# Editing a minibinder against a PD-(D/E)XK nuclease domain

The target is a PD-(D/E)XK nuclease domain-containing protein from the Terrabacteria group.

Target sequence: MTPGARANQAGKILESNVDAVLTAYEYFQIGSHITKEYLLNASLLNKRYGKQVGIGNGIYNTALKVDFYVMGIPTIPAGLIIECKWQESGGSVDEKFPYLNLNIQGYYPAPTIVVIGGEGMRGGAIDWLKQQVKHNHNLIAVYTLDRFIAWANKNF

Starting binder: MSEIRRRRREVLARIGEATERGDLRKAKEEAEESLDEFGETDPTLARVLELLIEVYEEEIAAQ

The two are predicted to dock like this:
């Protein structure tokens, strides 16, 4: 298995954990590989989310999908985007963090939390991304899974 | 089904409260106890708890 394939598998594990958290807080998954418009046009009174949600074009003028887009959070009417990033030793994801930050800042239609896993508590790229929260109002947090759950406990 | 979802919510709430107050050892203990009690009957919750335990071990070691 190539390094890219291992990182992709590890990222799917983190995604499945976020999925389980959403369902534990009674958010209903309305689909995967859906559009933002489909998600928004569902009932706004129901707690709901989509996976792999198309949000339009990003900074490179290419189509973007986000890992999770959640609607029905009382304090966040625009919804919440959640991006899952698995950091392996050697930092294969770290060269993509500036790209992620710029897309969140300029092109994401909702406040965004980045959830990191693996060896993601180490390295300059993670620290740099955490520092962007101060400057990028659309990037509201960078959390490990435990911190995301603590946030969810107060906000979902 | 609602019983299972309520149980998951209560487990995650206890863990989240301990994490929020910085009591990482208590948060890990809660996760381990819940995994022992519910892990065989709730694989979804088990998966979350297993990863959380690993995260807490790393955070505690870094203190």
């Amino acid at each position: 298995m190539t390094p890219g394939a291992r990182a992709n598998q590890a990222g799917k594990i983190l995604e499945s954990n976020v999925d389980a958290v959403l369902t534990a807080y009674e958010y209903f998954q309305i689909g995967s590989h859906i559009t933002k418009e489909y998600l928004l046009n569902a009932s706004l009174l129901n707690k709901r989310y989509g996976k792999q949600v198309g949000i339009g074009n990003g900074i490179y003028n290419t189509a973007l999908k986000v890992d999770f887009y959640v609607m029905g959070i009382p304090t966040i009417p625009a919804g919440l985007i959640i991006e899952c990033k698995w950091q392996e030793s050697g930092g294969s994801v770290d060269e993509k963090f500036p790209y992620l930050n710029l897309n969140i800042q300029g092109y994401y239609p909702a406040p965004t939390i980045v959830v990191i896993g693996g060896e993601g508590m180490r390295g300059g790229a993670i620290d740099w991304l955490k520092q962007q929260v101060k400057h990028n109002h659309n990037l509201i947090a960078v959390y490990t899974l435990d911190r995301f759950i603590a946030w969810a406990n107060k906000n979902f | 089904m609602s019983e299972i979802r309520r149980r998951r919510r209560e487990v995650l709430a206890r863990i989240g409260e301990a994490t929020e107050r910085g009591d990482l050892r208590k948060a890990k203990e809660e996760a381990e106890e819940s995994l022992d009690e519910f892990g065989e009957t709730d694989p979804t919750l088990a998966r979350v708890l297993e990863l959380l335990i690993e995260v807490y071990e790393e955070e505690i070691a870094a203190q």

All structures and binding outcomes here are computer predictions, not measurements.

## Helix 1 and the binder's periphery

Round 1 edits the starting binder from G to E at position 16, and predicted binding is sharply reduced. G16, in the binder's first helix, only grazes target A150, and with glutamate the model cannot place the binder with confidence. Glycine has no side chain, so it may let the two helices approach more closely than a long, charged residue allows. The starting binder remains the parent sequence, the one on which the next edit is made.

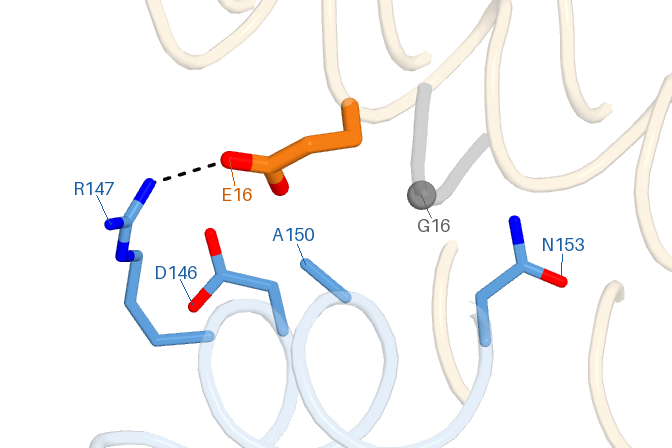
G to E at binder position 16 near target D146, R147, A150 and N153, with the old side chain gray, the new one orange and target residues blue. In every panel, a dashed line is a polar contact in that particular model; a bond that most other predictions lack is treated as absent in the text.

In round 2, the variant with L to Q at position 24 is predicted to have lower affinity and is set aside. This position is in helix 2, and neither residue keeps a steady contact with the target, so the contacts do not explain the loss. Leucine may help support the binder's own fold.

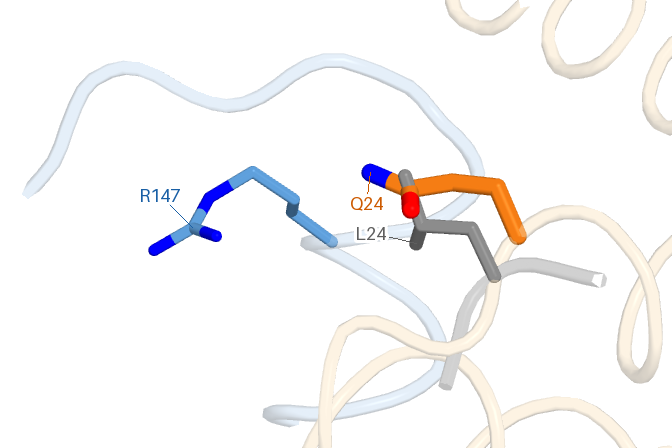
L to Q at binder position 24, with target R147.

Round 3 tries I to L at position 4, and modelling suggests essentially unchanged binding. Neither of these similar hydrophobic residues, early in helix 1, touches the target consistently. Binder L51 picks up a contact with target W86 without apparent benefit, and the parent sequence keeps I4.

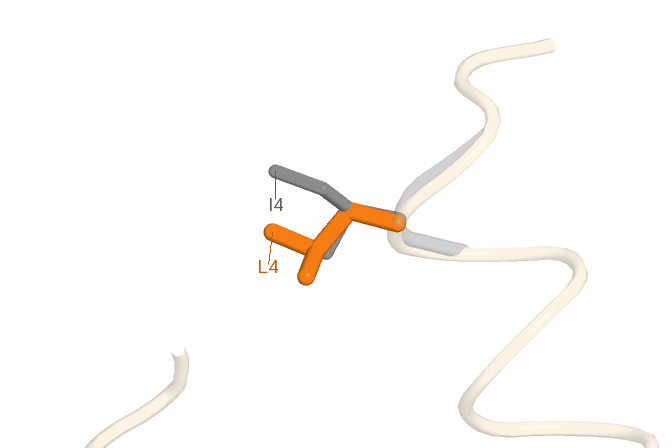
I to L at binder position 4, with no target residue close enough to be drawn.

## Around target D146 and N153

In round 4, T to E at position 19 is predicted to be detrimental to binding. Binder T19, in helix 1, rests against target D146, while the glutamate variant has no reliable docking arrangement. A longer side chain may crowd this spot, and a negative charge beside an aspartate could add to the strain. The edit is dropped.

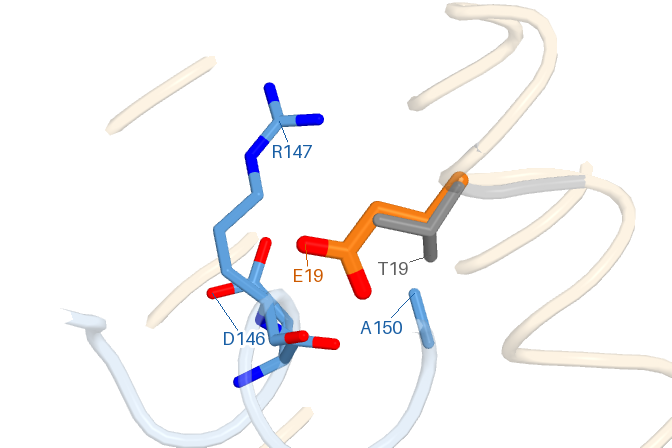
T to E at binder position 19, with the variant laid onto the earlier pose beside target D146, R147 and A150.

Round 5 introduces L to R at position 52, which greatly lowers predicted affinity. From helix 3, binder L52 lies against target L145, D146 and I149. With arginine, the model no longer settles on a convincing complex. The likely problem is burying a charge against the greasy L145 and I149, a cost that the nearby aspartate apparently cannot offset. L52 stays.

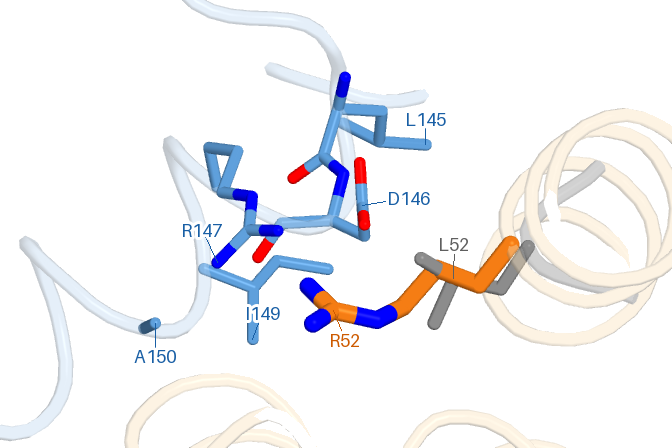
L to R at binder position 52, with the variant laid onto the earlier pose beside target L145, D146, R147, I149 and A150.

Round 6 brings A to Q at position 13, and predicted binding is greatly improved. Binder A13, in helix 1, scarcely reaches target Y25 and N153. Q13 packs against both and makes a backbone hydrogen bond to N153, so the longer side chain plausibly fills space that alanine leaves empty.

Other contacts shift too. Binder R9 gains target A24, binder L12 gains target V21, and binder L51 gains target W86. Meanwhile binder R8 and T44 lose target A24 and A20, respectively, and binder V48 loses its backbone hydrogen bond to target N17. This variant becomes the parent sequence.

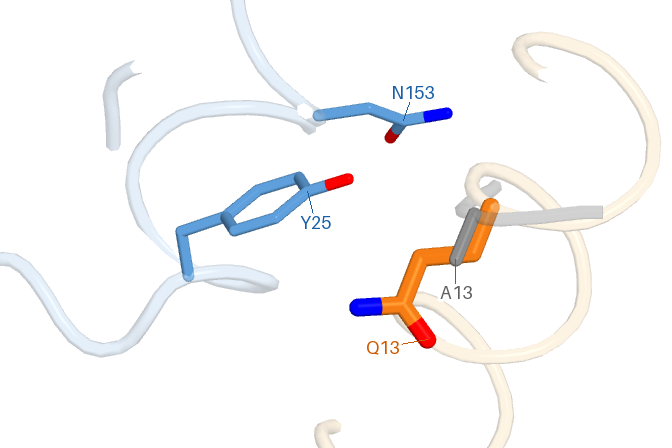
A to Q at binder position 13, with target Y25 and N153.

In round 7, the variant with E to Q at position 59 is predicted to have much lower affinity. Binder E59, late in helix 3, hydrogen bonds to target T144 and sits near the like charge of target D146. Q59 removes that repulsion and hydrogen bonds to D146 instead, which looks attractive locally.

However, the T144 bond is gone, along with binder R9's contact with target A24, binder Q13's backbone bond to target N153 and binder T19's contact with target A150. Binder E20 gains a contact with A150. The scattered losses may matter more than the relieved repulsion, though the cause is uncertain. E59 is retained.

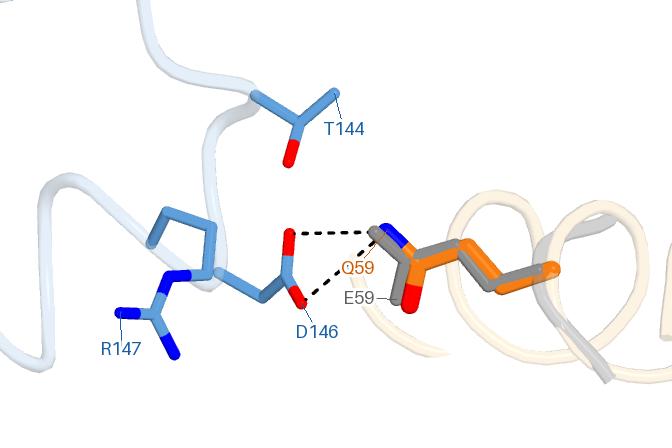
E to Q at binder position 59, with target T144, D146 and R147.

Round 8 repeats L to R at position 52, now alongside Q13, and modelling suggests far poorer binding. Leucine's packing on target L145, D146 and I149 again gives way to an uncertain placement of the binder. Seeing this in both backgrounds supports the idea that the site needs a nonpolar side chain. The parent sequence is unchanged.

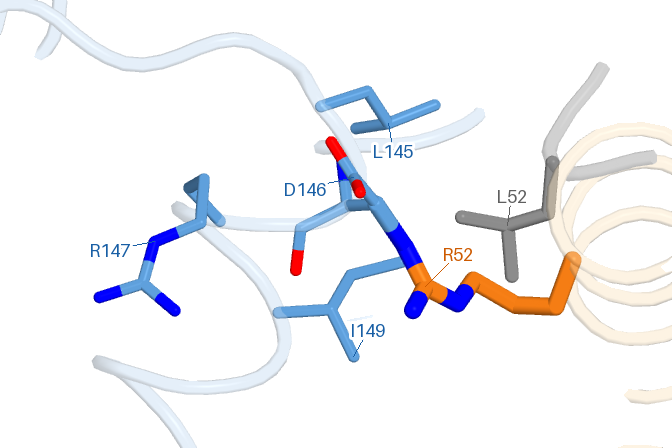
L to R at binder position 52, with target L145, D146, R147 and I149.

In round 9, T to K at position 19 is predicted to be strongly detrimental. In the parent sequence, T19 nestles against target D146, R147 and A150, with a backbone hydrogen bond to R147. Lysine yields no dependable complex. Since glutamate also fares badly here, the sign of the charge is unlikely to be the whole story. This pocket, flanked by both an acid and a base, seems to suit a compact, uncharged residue, and T19 stays.

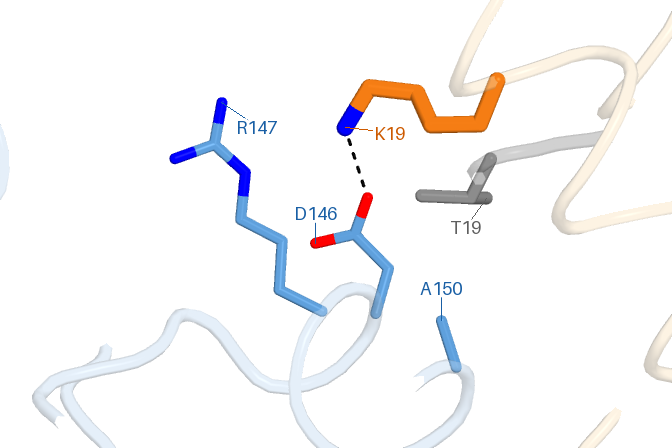
T to K at binder position 19, with target D146, R147 and A150.

Round 10 introduces V to Y at position 55, which lowers predicted affinity by a wide margin. Binder V55, in helix 3, touches target M121 and D146, but the tyrosine variant cannot be docked with confidence. Its large, rigid ring probably does not fit the space that valine occupies. The edit is discarded.

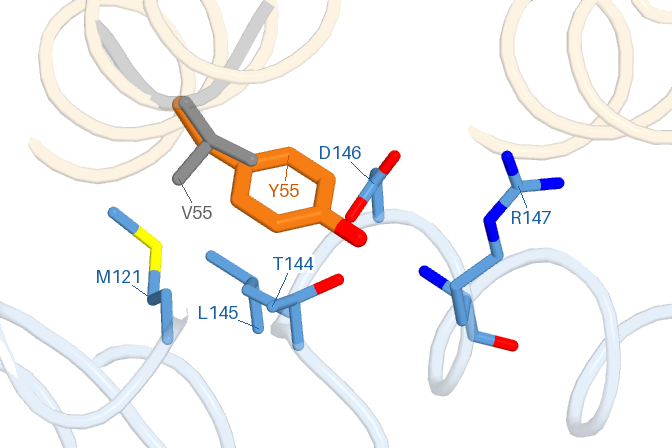
V to Y at binder position 55, with the variant laid onto the earlier pose beside target M121, T144, L145, D146 and R147.

## Facing target A20, Y25 and K154

Round 11 makes the edit L to F at position 12, and predicted binding is improved. Binder L12, in helix 1, contacts target V21 and I149 and has a backbone hydrogen bond to target N153. F12 loses that bond but keeps both hydrophobic contacts and extends to target A24. The broader ring likely covers this nonpolar patch more fully. F12 joins Q13 in the parent sequence.

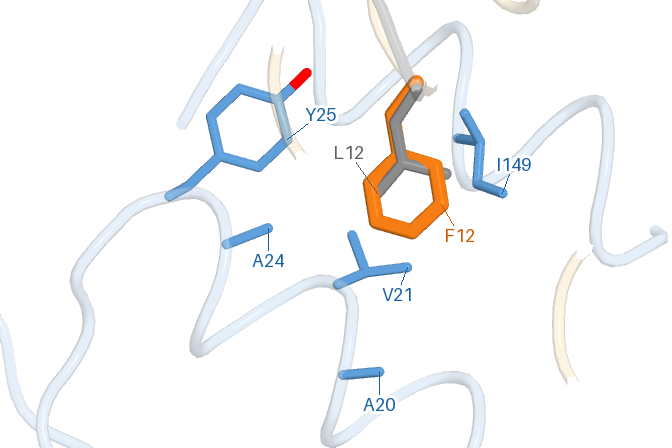
L to F at binder position 12, with target A20, V21, A24, Y25 and I149.

In round 12, the variant with T to R at position 44 is predicted to bind more weakly. Binder T44, in helix 3, just brushes target A20. Arginine packs against that alanine, but binder Q13 loses its contact with target N153. The added bulk may nudge the binder away from a more useful contact, so touching more of the target at one spot need not help overall. T44 is kept.

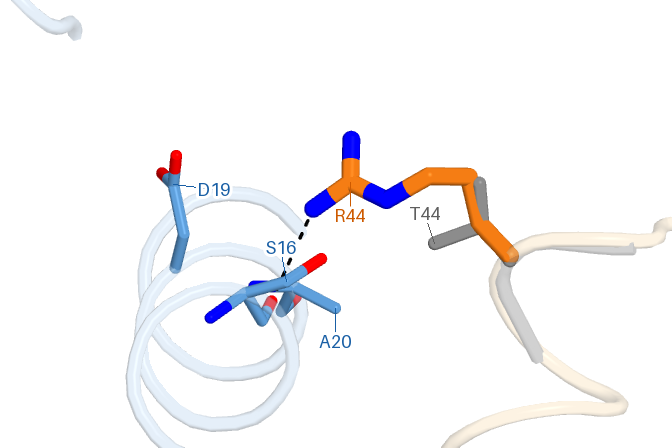
T to R at binder position 44, with target S16, D19 and A20.

Round 13 tries Q to L at position 13, and modelling suggests about the same binding. Both residues pack against target N153, while the contact with target A150 passes from binder T19 to binder E20. Because leucine does about as well as glutamine, the earlier gain over alanine probably owes more to reach than to the polar amide. The parent sequence keeps Q13.

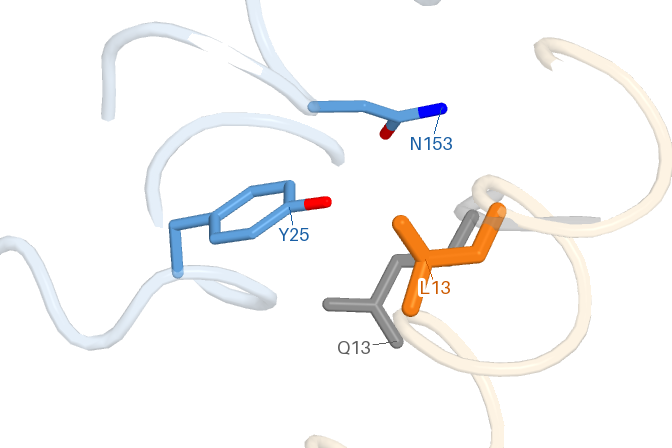
Q to L at binder position 13, with target Y25 and N153.

In round 14, E to Q at position 20 is predicted to be highly detrimental. Binder E20, in helix 1, lies against target K154 and forms a salt bridge with it. The variant docks differently, with Q20 touching target T144 and hydrogen bonding to the backbone of target L145. Glutamine is close to glutamate in size but has no charge, which suggests that the salt bridge helps set the binder's orientation. E20 stays.

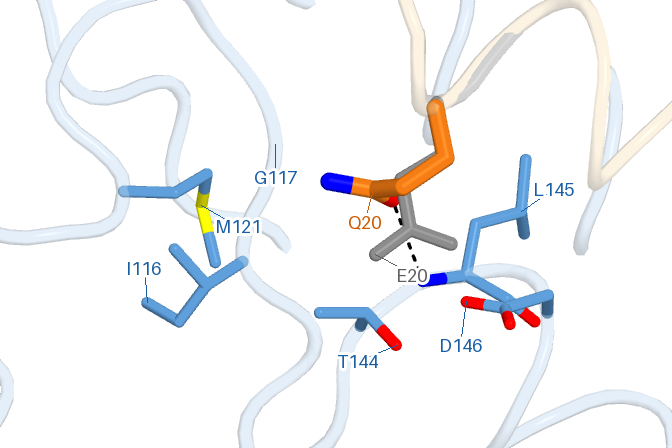
E to Q at binder position 20, with the old binder laid onto the new pose beside target I116, G117, M121, T144, L145 and D146.

## Along the binder's contact helices

Round 15 introduces R to S at position 47, L to M at position 51 and V to I at position 55, which together raise predicted affinity. All three lie in helix 3. Binder R47 only skims target S16 and N17, whereas the short S47 hydrogen bonds to N17. Binder M51 keeps leucine's contacts with target W86 and L145 and also reaches target I13 and L14, as a flexible hydrophobic chain well might. Binder I55 keeps valine's contact with target D146 and adds T144 and L145, with much less extra bulk than tyrosine.

Each change is chemically plausible, but none is tested alone, so the credit belongs to the set. All three enter the parent sequence.

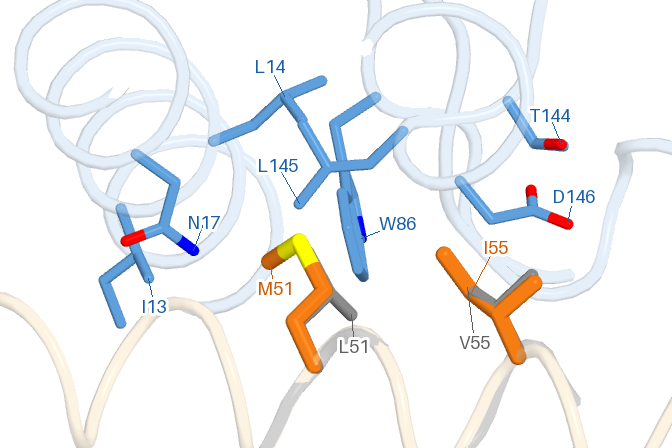
L to M at binder position 51 and V to I at position 55, with target I13, L14, N17, W86, T144, L145 and D146.

Round 16 combines R to K at position 9, F to W at position 12 and L to I at position 52, and predicted binding is reduced. In helix 1, binder R9 packs on target A24 and Y25, hydrogen bonds to the A24 backbone and forms a salt bridge with target E26. K9 retains only the packing. Binder W12 keeps target V21, A24 and I149 and gains a backbone hydrogen bond to N153, but loses the contact that F12 now has with Y25. In helix 3, binder I52 holds target L145 and D146 but no longer reaches I149.

Binder R5 also loses target T23, and binder T19 loses target D146 and A150. Conservative swaps can evidently disturb a close fit, although no single edit can be blamed. None is carried forward.

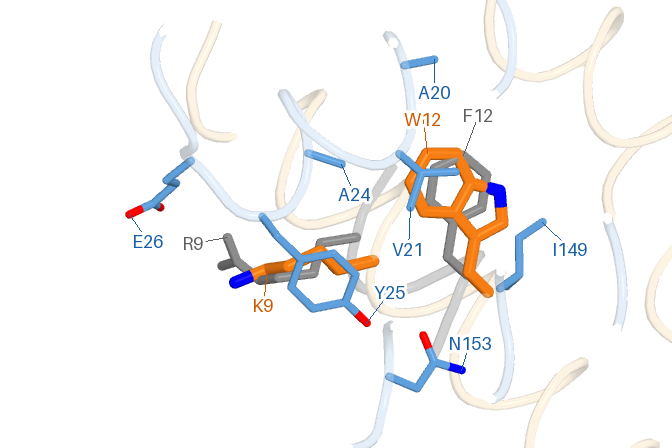
F to W at binder position 12 and R to K at position 9, with target A20, V21, A24, Y25, E26, I149 and N153.

## The interface as a whole

The best design comes from round 15 and carries F12, Q13, S47, M51 and I55. It is predicted to bind far better than the starting binder, with a confidently modelled interface.

Final binder: MSEIRRRRREVFQRIGEATERGDLRKAKEEAEESLDEFGETDPTLASVLEMLIEIYEEEIAAQ

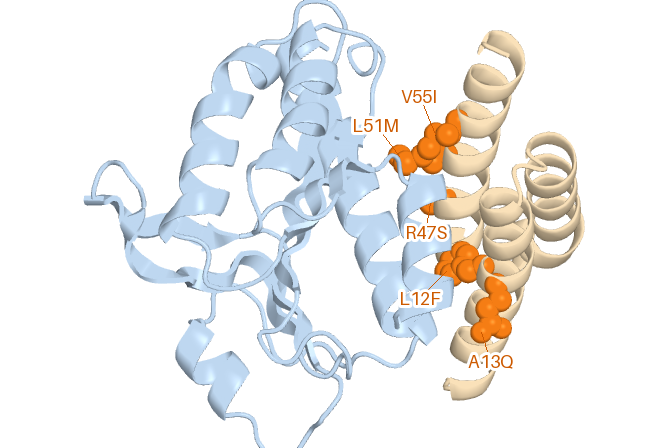
The final complex, with the target pale blue, the binder pale orange and the side chains that differ from the start as orange spheres.

The predictions favor a hydrophobic center built from binder helices 1 and 3. Phenylalanine at binder position 12 covers target V21, A24, Y25 and I149, while leucine at 52 covers target L145 and I149. Position 13 does best with a side chain long enough to reach target N153, whether glutamine or leucine. Binder S47, M51 and I55 are favored as a group, pairing a hydrogen bond to target N17 with broader packing around W86 and L145.

Around that center, the predictions favor keeping the charges on binder E20, which pairs with target K154, and on binder E59, despite its closeness to target D146. Binder R9 and E58 form modelled salt bridges with target E26 and R122, though neither is tested alone. The face around target D146 and A150 appears to have little spare room, suiting glycine at binder position 16, threonine at 19 and a modest aliphatic residue at 55. The predictions argue against glutamate at 16, long charged residues at 19, arginine at 44 or 52, tyrosine at 55 and, away from the steady contacts, glutamine at 24.